Side-chain requirements of a minibinder against YceD

The site on the large ribosomal RNA subunit accumulation protein YceD from Psittacicella mixes acidic side chains with exposed nonpolar ones, so a binder must cover greasy surface without burying unpaired charge. All structures and binding effects described here were computed, and none has been checked by experiment.

Target sequence: MNVKIPAFINIRNEANRRSDFKGIIQKDNFKRFPLDTVKSINSDAEVELSCEFDYEKHPLARGKAKINVTSTCMRCMEDFSYDVIAEFILCAVSSEEQADSLPPEYSPLLINEFGEVNLIEGIEEELIMNIALTPKHPNESCNPFLDATEYADEDEEEHTPVNNPFAALNELKGKLGK

Starting binder, with two helices and 68 residues: NIEYLMMKLEQLKAKLEHLKILLKKFEKRAKENGDKKEDESLIKRIRWRIKRIKRMMRKIKRKMRAAQ

Folding the sequences together gives this model.
Amino acid sequence: MNVKIPAFINIRNEANRRSDFKGIIQKDNFKRFPLDTVKSINSDAEVELSCEFDYEKHPLARGKAKINVTSTCMRCMEDFSYDVIAEFILCAVSSEEQADSLPPEYSPLLINEFGEVNLIEGIEEELIMNIALTPKHPNESCNPFLDATEYADEDEEEHTPVNNPFAALNELKGKLGK
Amino acid sequence: NIEYLMMKLEQLKAKLEHLKILLKKFEKRAKENGDKKEDESLIKRIRWRIKRIKRMMRKIKRKMRAAQ
């Protein structure tokens, strides 16, 4: 079932219920995205997350978000589309001091006066952190002089972030957090 | 384990450099676009993440010195 991801949630309450969310964030919500390296957002964000407590009773929203974007390749200057994927562990905190005490793999979100976090802004930030700063086609043969990729047979669908060092770090961040 | 601490430190260094580049890009955009409130909010949040990462890096470096 594709439901809209709520803009604000109380992660502590959802962790008590062990809630799962699987749905979308409409791309119109991404006002701070794209950067100069992203020409357009092609899709709504697909989001999966689960709310839980860690062993120290920190309320977490653990999951991933994926959005498809168009960038200009910095090698050949042609446009191409690719997925930006953010894997995250969001943690509700009441202060910057509490945030400073968390493991580095947690992404703290400050709660509001109602105990809620702005989930959509938090997920937008995780996606922004995963934008390729120097976007390039995944294969090395994107030379416009050649008119075709030398490995056309390797025209596999691109499901991974392109040249994004943050993607590798995010994967390790999730594993270390366990 | 000092190898684990070294790995975490390298991960944080890479994240820090990425965030510094993002910060410069958003600061440039904010200047060009006349200080949109959403850009100012994001810039503050990126600066906060940078500050937090630097603090974590200092803590890891202290643990590494104590383990040597």
């Amino acid at each position: 079932m594709n439901v809209k991801i709520p803009a604000f949630i109380n992660i502590r309450n959802e962790a008590n219920r062990r809630s799962d969310f699987k749905g979308i964030i409409q791309k119109d919500n991404f006002k701070r995205f794209p950067l100069d390296t992203v020409k357009s957002i092609n899709s709504d964000a697909e989001v999966e997350l689960s709310c839980e407590f860690d062993y120290e009773k920190h309320p977490l929203a653990r999951g991933k978000a994926k959005i498809n974007v168009t960038s200009t390749c910095m090698r050949c200057m042609e446009d191409f589309s690719y997925d930006v994927i953010a894997e995250f562990i969001l943690c509700a905190v009441s202060s910057e001091e509490q945030a400073d005490s968390l493991p580095p793999e947690y992404s703290p979100l400050l709660i509001n006066e109602f105990g809620e976090v702005n989930l959509i802004e938090g997920i937008e930030e995780e996606l922004i952190m995963n934008i390729a700063l120097t976007p390039k086609h995944p294969n090395e043969s994107c030379n416009p002089f050649l008119d075709a990729t030398e490995y056309a047979d390797e025209d596999e669908e691109e499901h991974t972030p392109v040249n994004n060092p943050f993607a590798a770090l995010n994967e390790l961040k999730g594993k270390l957090g366990k | 384990n000092i190898e684990y601490l070294m790995m975490k430190l390298e991960q944080l260094k890479a994240k820090l450099e990425h965030l510094k580049i993002l910060l410069k890009k958003f600061e440039k955009r904010a200047k060009e676009n006349g200080d949109k409130k959403e850009d100012e909010s994001l810039i503050k949040r990126i600066r906060w993440r940078i500050k937090r990462i630097k603090r974590m890096m200092r803590k890891i470096k202290r643990k590494m010195r104590a383990a040597q």

Each trial mutated the binder and was compared with the baseline, the best design up to that point.

Trial 1 combined Q11→E, L22→N and W48→F. Q11 had no stable contact, L22 lay against target M129 and L133, and W48 covered target E96, A99 and P108. Predicted affinity was lower. N22 only grazed its partners, while F48 sat on target A99, D100 and P108. Reduced nonpolar coverage was a plausible cause.

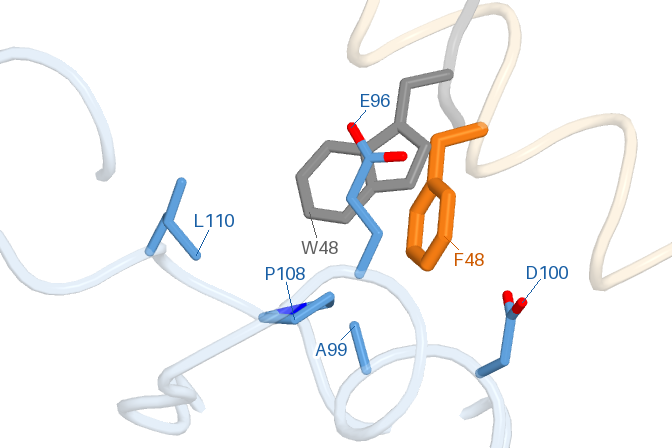
W48→F (old side chain gray, new orange) is shown with target E96, A99, D100 and P108 (blue). Only one of the repeated predictions is pictured each time, with dashes for its possible hydrogen bonds; the text goes by what most predictions agree on, which may be fewer bonds.

Trial 2 paired R29→Q with R45→F. R29 had hydrogen-bonded to the backbone of target R32, and R45 had formed a salt bridge with target E125. The modelled interface deteriorated. Q29 bonded to the target's L35 backbone instead, and F45 rested on E125 and M129, probably a poor substitute for charge pairing.

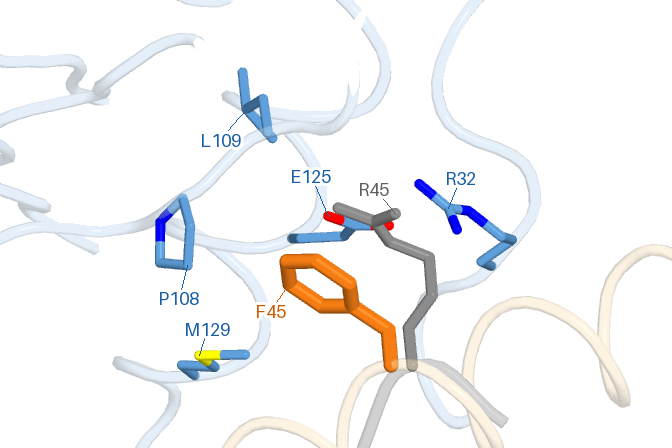
R45→F is shown with target P108, L109, E125 and M129.

Trial 3 introduced H18→F and R29→Y, replacing hydrogen-bond donors to the target backbone at M129 and R32, respectively. The variant scored below the baseline. F18 contacted target M129, I131 and L133, but Y29 found no lasting partner. The added packing apparently did not repay the lost bonds.

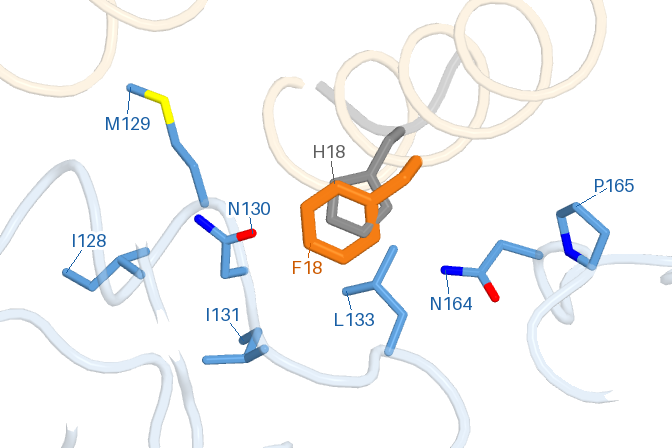
H18→F is shown with target M129, I131 and L133.

Trial 4 made F26→Y and K44→R. F26 had leaned on target I128, while K44 had no regular partner. Predicted affinity was higher, and both mutations were carried forward. Y26 kept I128, reached target R32 and P34, and hydrogen-bonded to the R32 backbone. R44 remained unengaged, but binder S41 and R45 gained bonds to target R32 and S107, respectively. The new hydroxyl may have helped, although it was not tested alone.

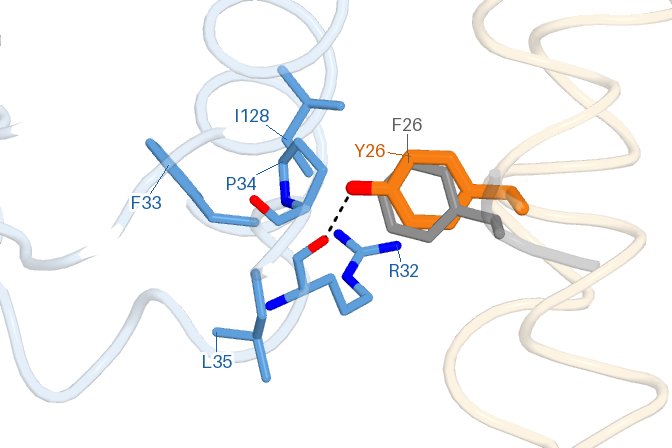
F26→Y is shown with target R32, P34 and I128.

In trial 5, Y26→L removed that hydroxyl and the ring touching target R32, P34 and I128. The variant scored level with the baseline, which was retained. L26 made no persistent contact, so the tyrosine's interactions seemed dispensable here.

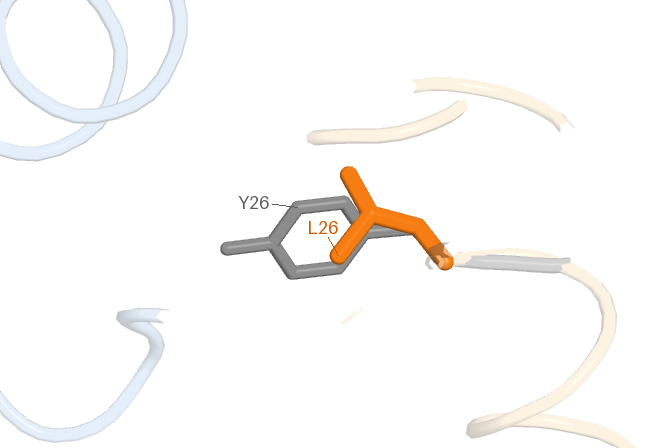
Y26→L is shown with the old binder laid onto the new pose and no target residue close enough to draw.

Trial 6 tested D39→Y, where the aspartate had only brushed target R32. The modelled interface improved, and this design became the baseline. Y39 lay against R32, plausibly because an aromatic ring suits arginine's flat, charged end. Rearrangements may also have contributed: binder R29 traded its bond to R32 for a salt bridge with target D36, and binder H18 switched from the target's M129 backbone to that of I131.

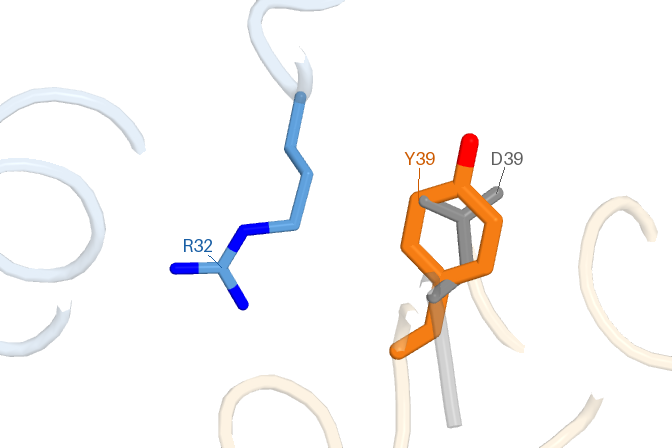
D39→Y is shown with target R32.

Trial 7 combined S41→D and R49→Q. S41 had hydrogen-bonded to target E125, while R49 had bonded to target S107, paired with E126 and touched M129. Predicted affinity was far lower. D41 sat near the like charge of target E121, and Q49 scarcely reached Y106 and S107. Adding negative charge while removing positive charge probably suited this acidic patch badly.

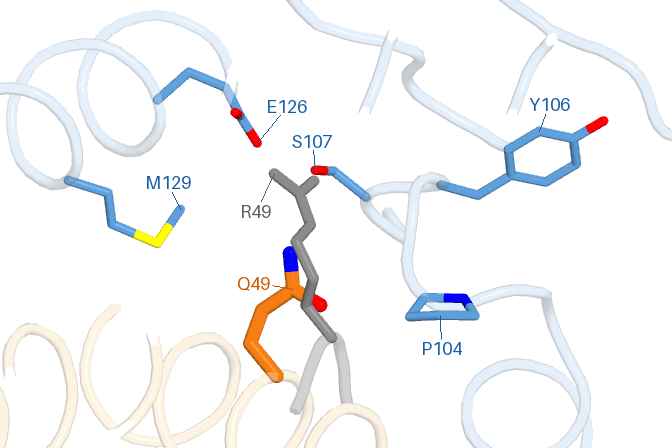
R49→Q is shown with target Y106, S107, E126 and M129.

Trial 8 made K15→N, Y26→F and M56→Y. K15 and Y26 had bonded to the target backbone at M129 and R32, respectively, and M56 had touched target P104. The variant was inferior by the score. N15 disengaged, F26 rested on target P34 and I128, and Y56 stayed on P104. Since leucine had been tolerated at 26, the other mutations were the likelier causes.

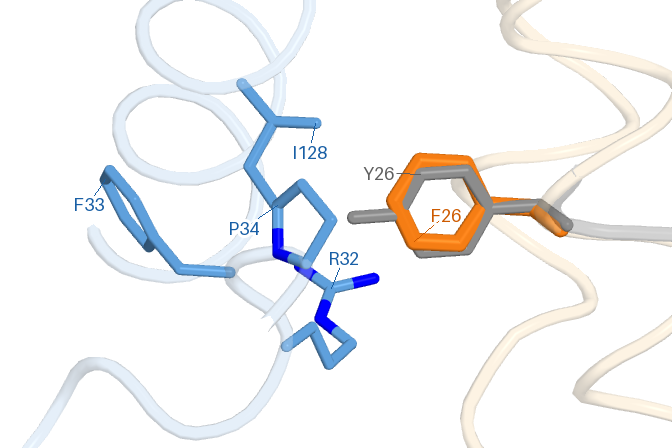
Y26→F is shown with target R32, P34 and I128.

Trial 9 applied M6→R at a position with no stable target contact. Predicted affinity was essentially unchanged, and the baseline stood. R6 also lacked a partner, and the loss of a salt bridge between binder K51 and target E96 carried no evident cost.

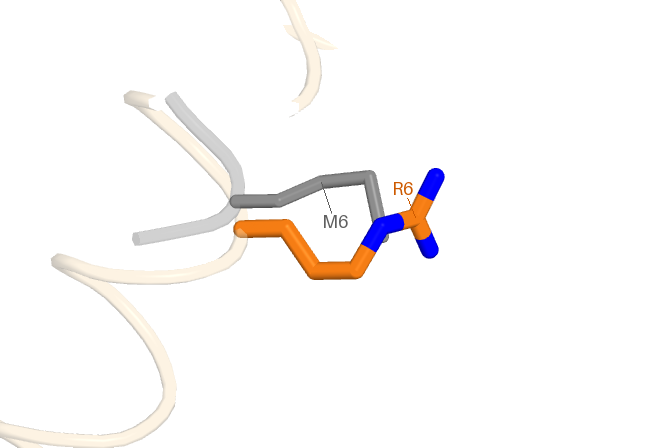
M6→R is shown with no target residue near enough to draw.

Trial 10 introduced K25→M, R52→S and K59→R. K25 had paired with target D36 and bonded to T37, R52 had bonded to the target backbone at P104 and Y106, and K59 had been unengaged. Together they were predicted to improve binding, and all were kept. M25 made only glancing contact, S52 touched P104, and R59 formed a salt bridge with target E105. Binder R55 and M56 gained packing against P104 and E105, respectively. The smaller serine may have let the helix settle against this loop, but no mutation was isolated.

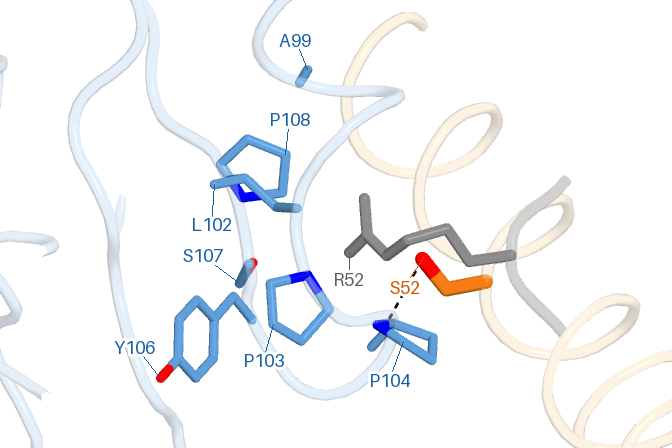
R52→S is shown with target P104, Y106 and P108.

Trial 11 combined L22→Y, R45→N and R49→L. L22 had covered target I128, M129 and L133, and the arginines had engaged target S107 and E126, with R45 also pairing with E125. The variant scored far below the baseline. It could not be placed reliably on the target, so its contacts were unknown. Loss of both charges or crowding by the tyrosine could have been responsible.

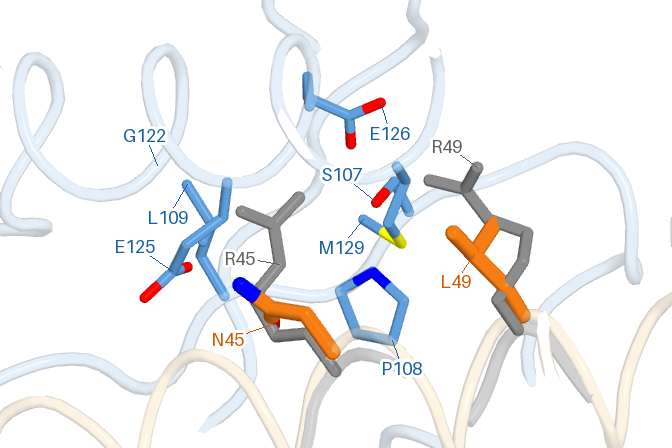
R45→N and R49→L are shown on the earlier design's pose with target S107, E125, E126 and M129.

Trial 12 tested R45→Y alone. Besides pairing with target E125 and E126, R45 had bonded to S107 and the backbone of P108 and G122. The modelled interface deteriorated. Y45 packed broadly and hydrogen-bonded to E126, but a neutral ring apparently could not replace arginine's charge and branched hydrogen bonding.

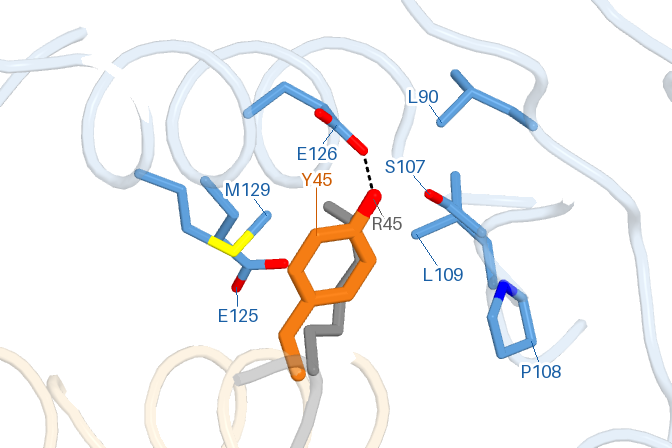
R45→Y is shown with target S107, L109, E125, E126 and M129.

Trial 13 made L19→N, R49→K and R55→K. L19 and R49 had touched target M129, R49 had also engaged S107 and E126, and R55 had bonded to the target's L102 backbone. Predicted affinity hardly moved, and none was adopted. N19 grazed M129, K49 retained only its M129 packing, and K55 bonded to the target's D100 backbone. The lysines preserved charge, which may have sufficed.

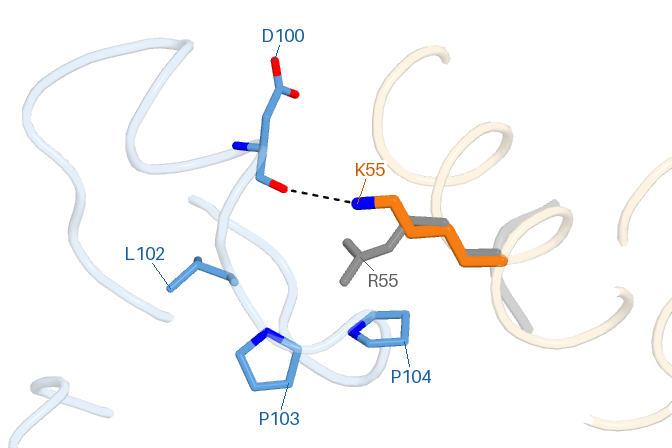
R55→K is shown with target D100, L102 and P104.

Trial 14 paired L19→N, again at target M129, with I60→T, at a position without steady contact. The variant scored alongside the baseline and was not kept. N19 scarcely met M129 and T60 stayed free, suggesting that L19 contributed little.

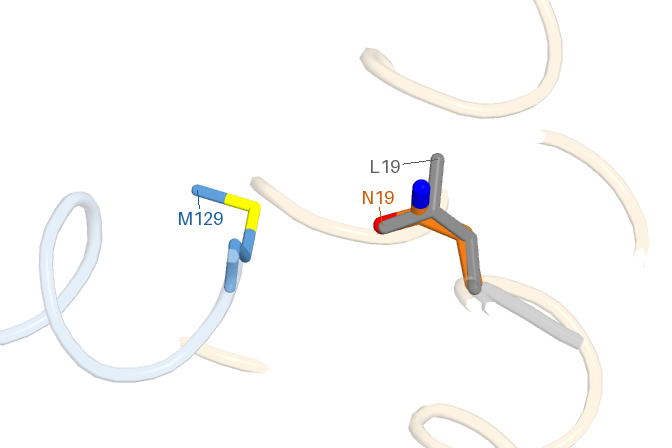
L19→N is shown with target M129.

In trial 15, R58→K replaced a residue with no lasting target partner. The modelled interface was comparable, leaving the baseline in place. K58 kept the charge and likewise stayed unengaged.

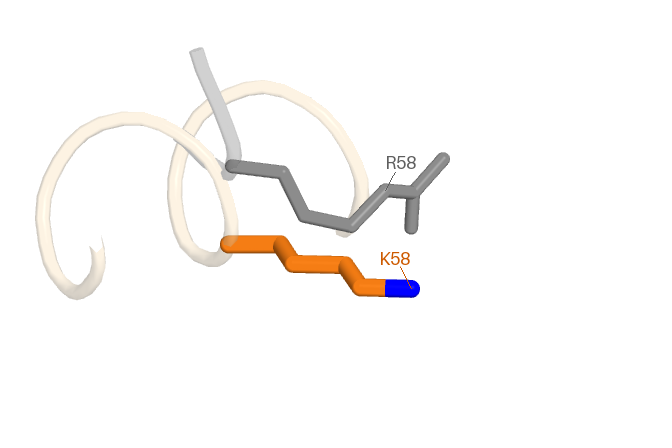
R58→K is shown with no target residue within drawing range.

Trial 16 revisited M6→R on the current baseline, where M6 still lacked stable contact. The mutation was predicted neither to improve nor to impair binding and was dropped. R6 again found no partner.

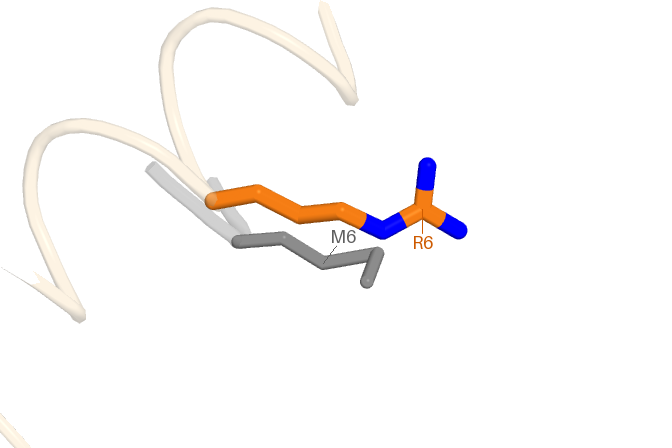
M6→R is shown without target residues, none being close enough.

Trial 17 combined M25→L, Y26→E and R44→Y. M25 had skimmed target P34, D36 and L133, Y26 had engaged target R32 and I128, and R44 had come to rest on target L110. Predicted affinity was lower. L25 grazed L133 and Y44 moved to target E96. E26 formed a salt bridge with R32, but binder R29 now lay near that same positive residue, and binder S41 lost a bond to target E121. These shifts may have outweighed the new pairing.

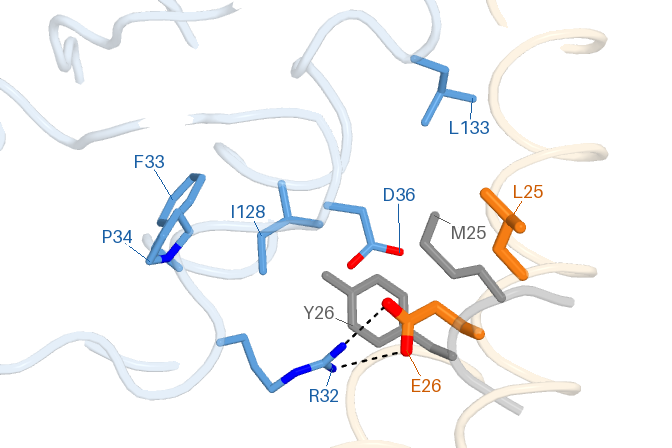
Y26→E and M25→L are shown with target R32, P34, I128 and L133.

Trial 18 introduced E38→K and R49→K. E38 had lain against target R32, and R49 had engaged target S107, E126 and M129. The variant was equivalent by the score and was not adopted. K38 still touched R32, suggesting that charge mattered little there, while K49 kept S107 and M129 without the E126 salt bridge.

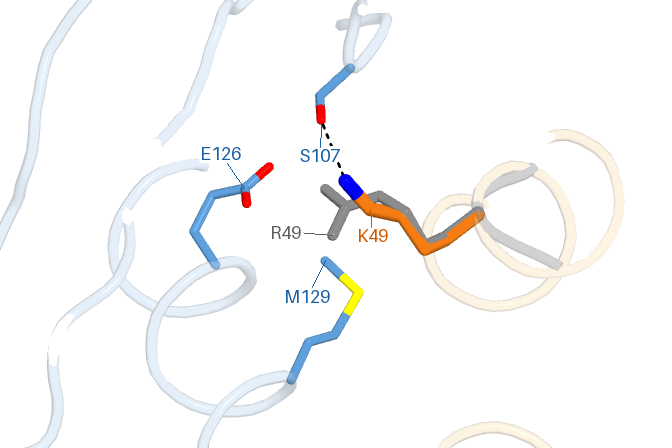
R49→K is shown with target S107, E126 and M129.

The best design came from trial 10 and carried K25→M, F26→Y, D39→Y, K44→R, R52→S and K59→R. Its interface was confidently modelled, and its predicted affinity was far higher than the starting binder's.

Final sequence: NIEYLMMKLEQLKAKLEHLKILLKMYEKRAKENGDKKEYESLIRRIRWRIKSIKRMMRRIKRKMRAAQ

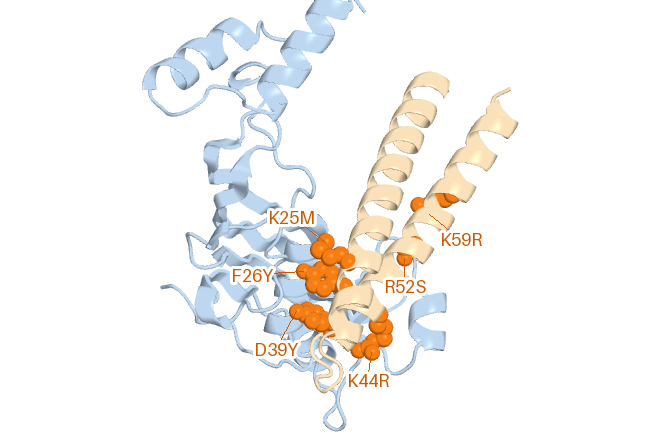
The final complex is shown with the target pale blue, the binder pale orange and side chains differing from the start as orange spheres.

Overall, the predictions favored positive charge facing target E125 and E126, with arginine at binder position 45 and arginine or lysine at 49. They also favored tyrosine at 39 against target R32. Single mutations supported the choices at 39 and 45, whereas binder positions 6, 19, 38, 58 and 60 tolerated the changes tried, and 26 accepted leucine.

On evidence from combined mutations only, the predictions favored nonpolar L22 against target I128, M129 and L133, a large W48 ring over A99 and P108, and hydrogen-bond donors at binder 15 and 18 facing the target backbone. Along the target's P104–E105 loop, they favored small S52 together with positive R59. The changes to avoid were an aromatic replacement for binder R45 and, less certainly, an uncharged residue at 49 or an acid at 41 beside target E121.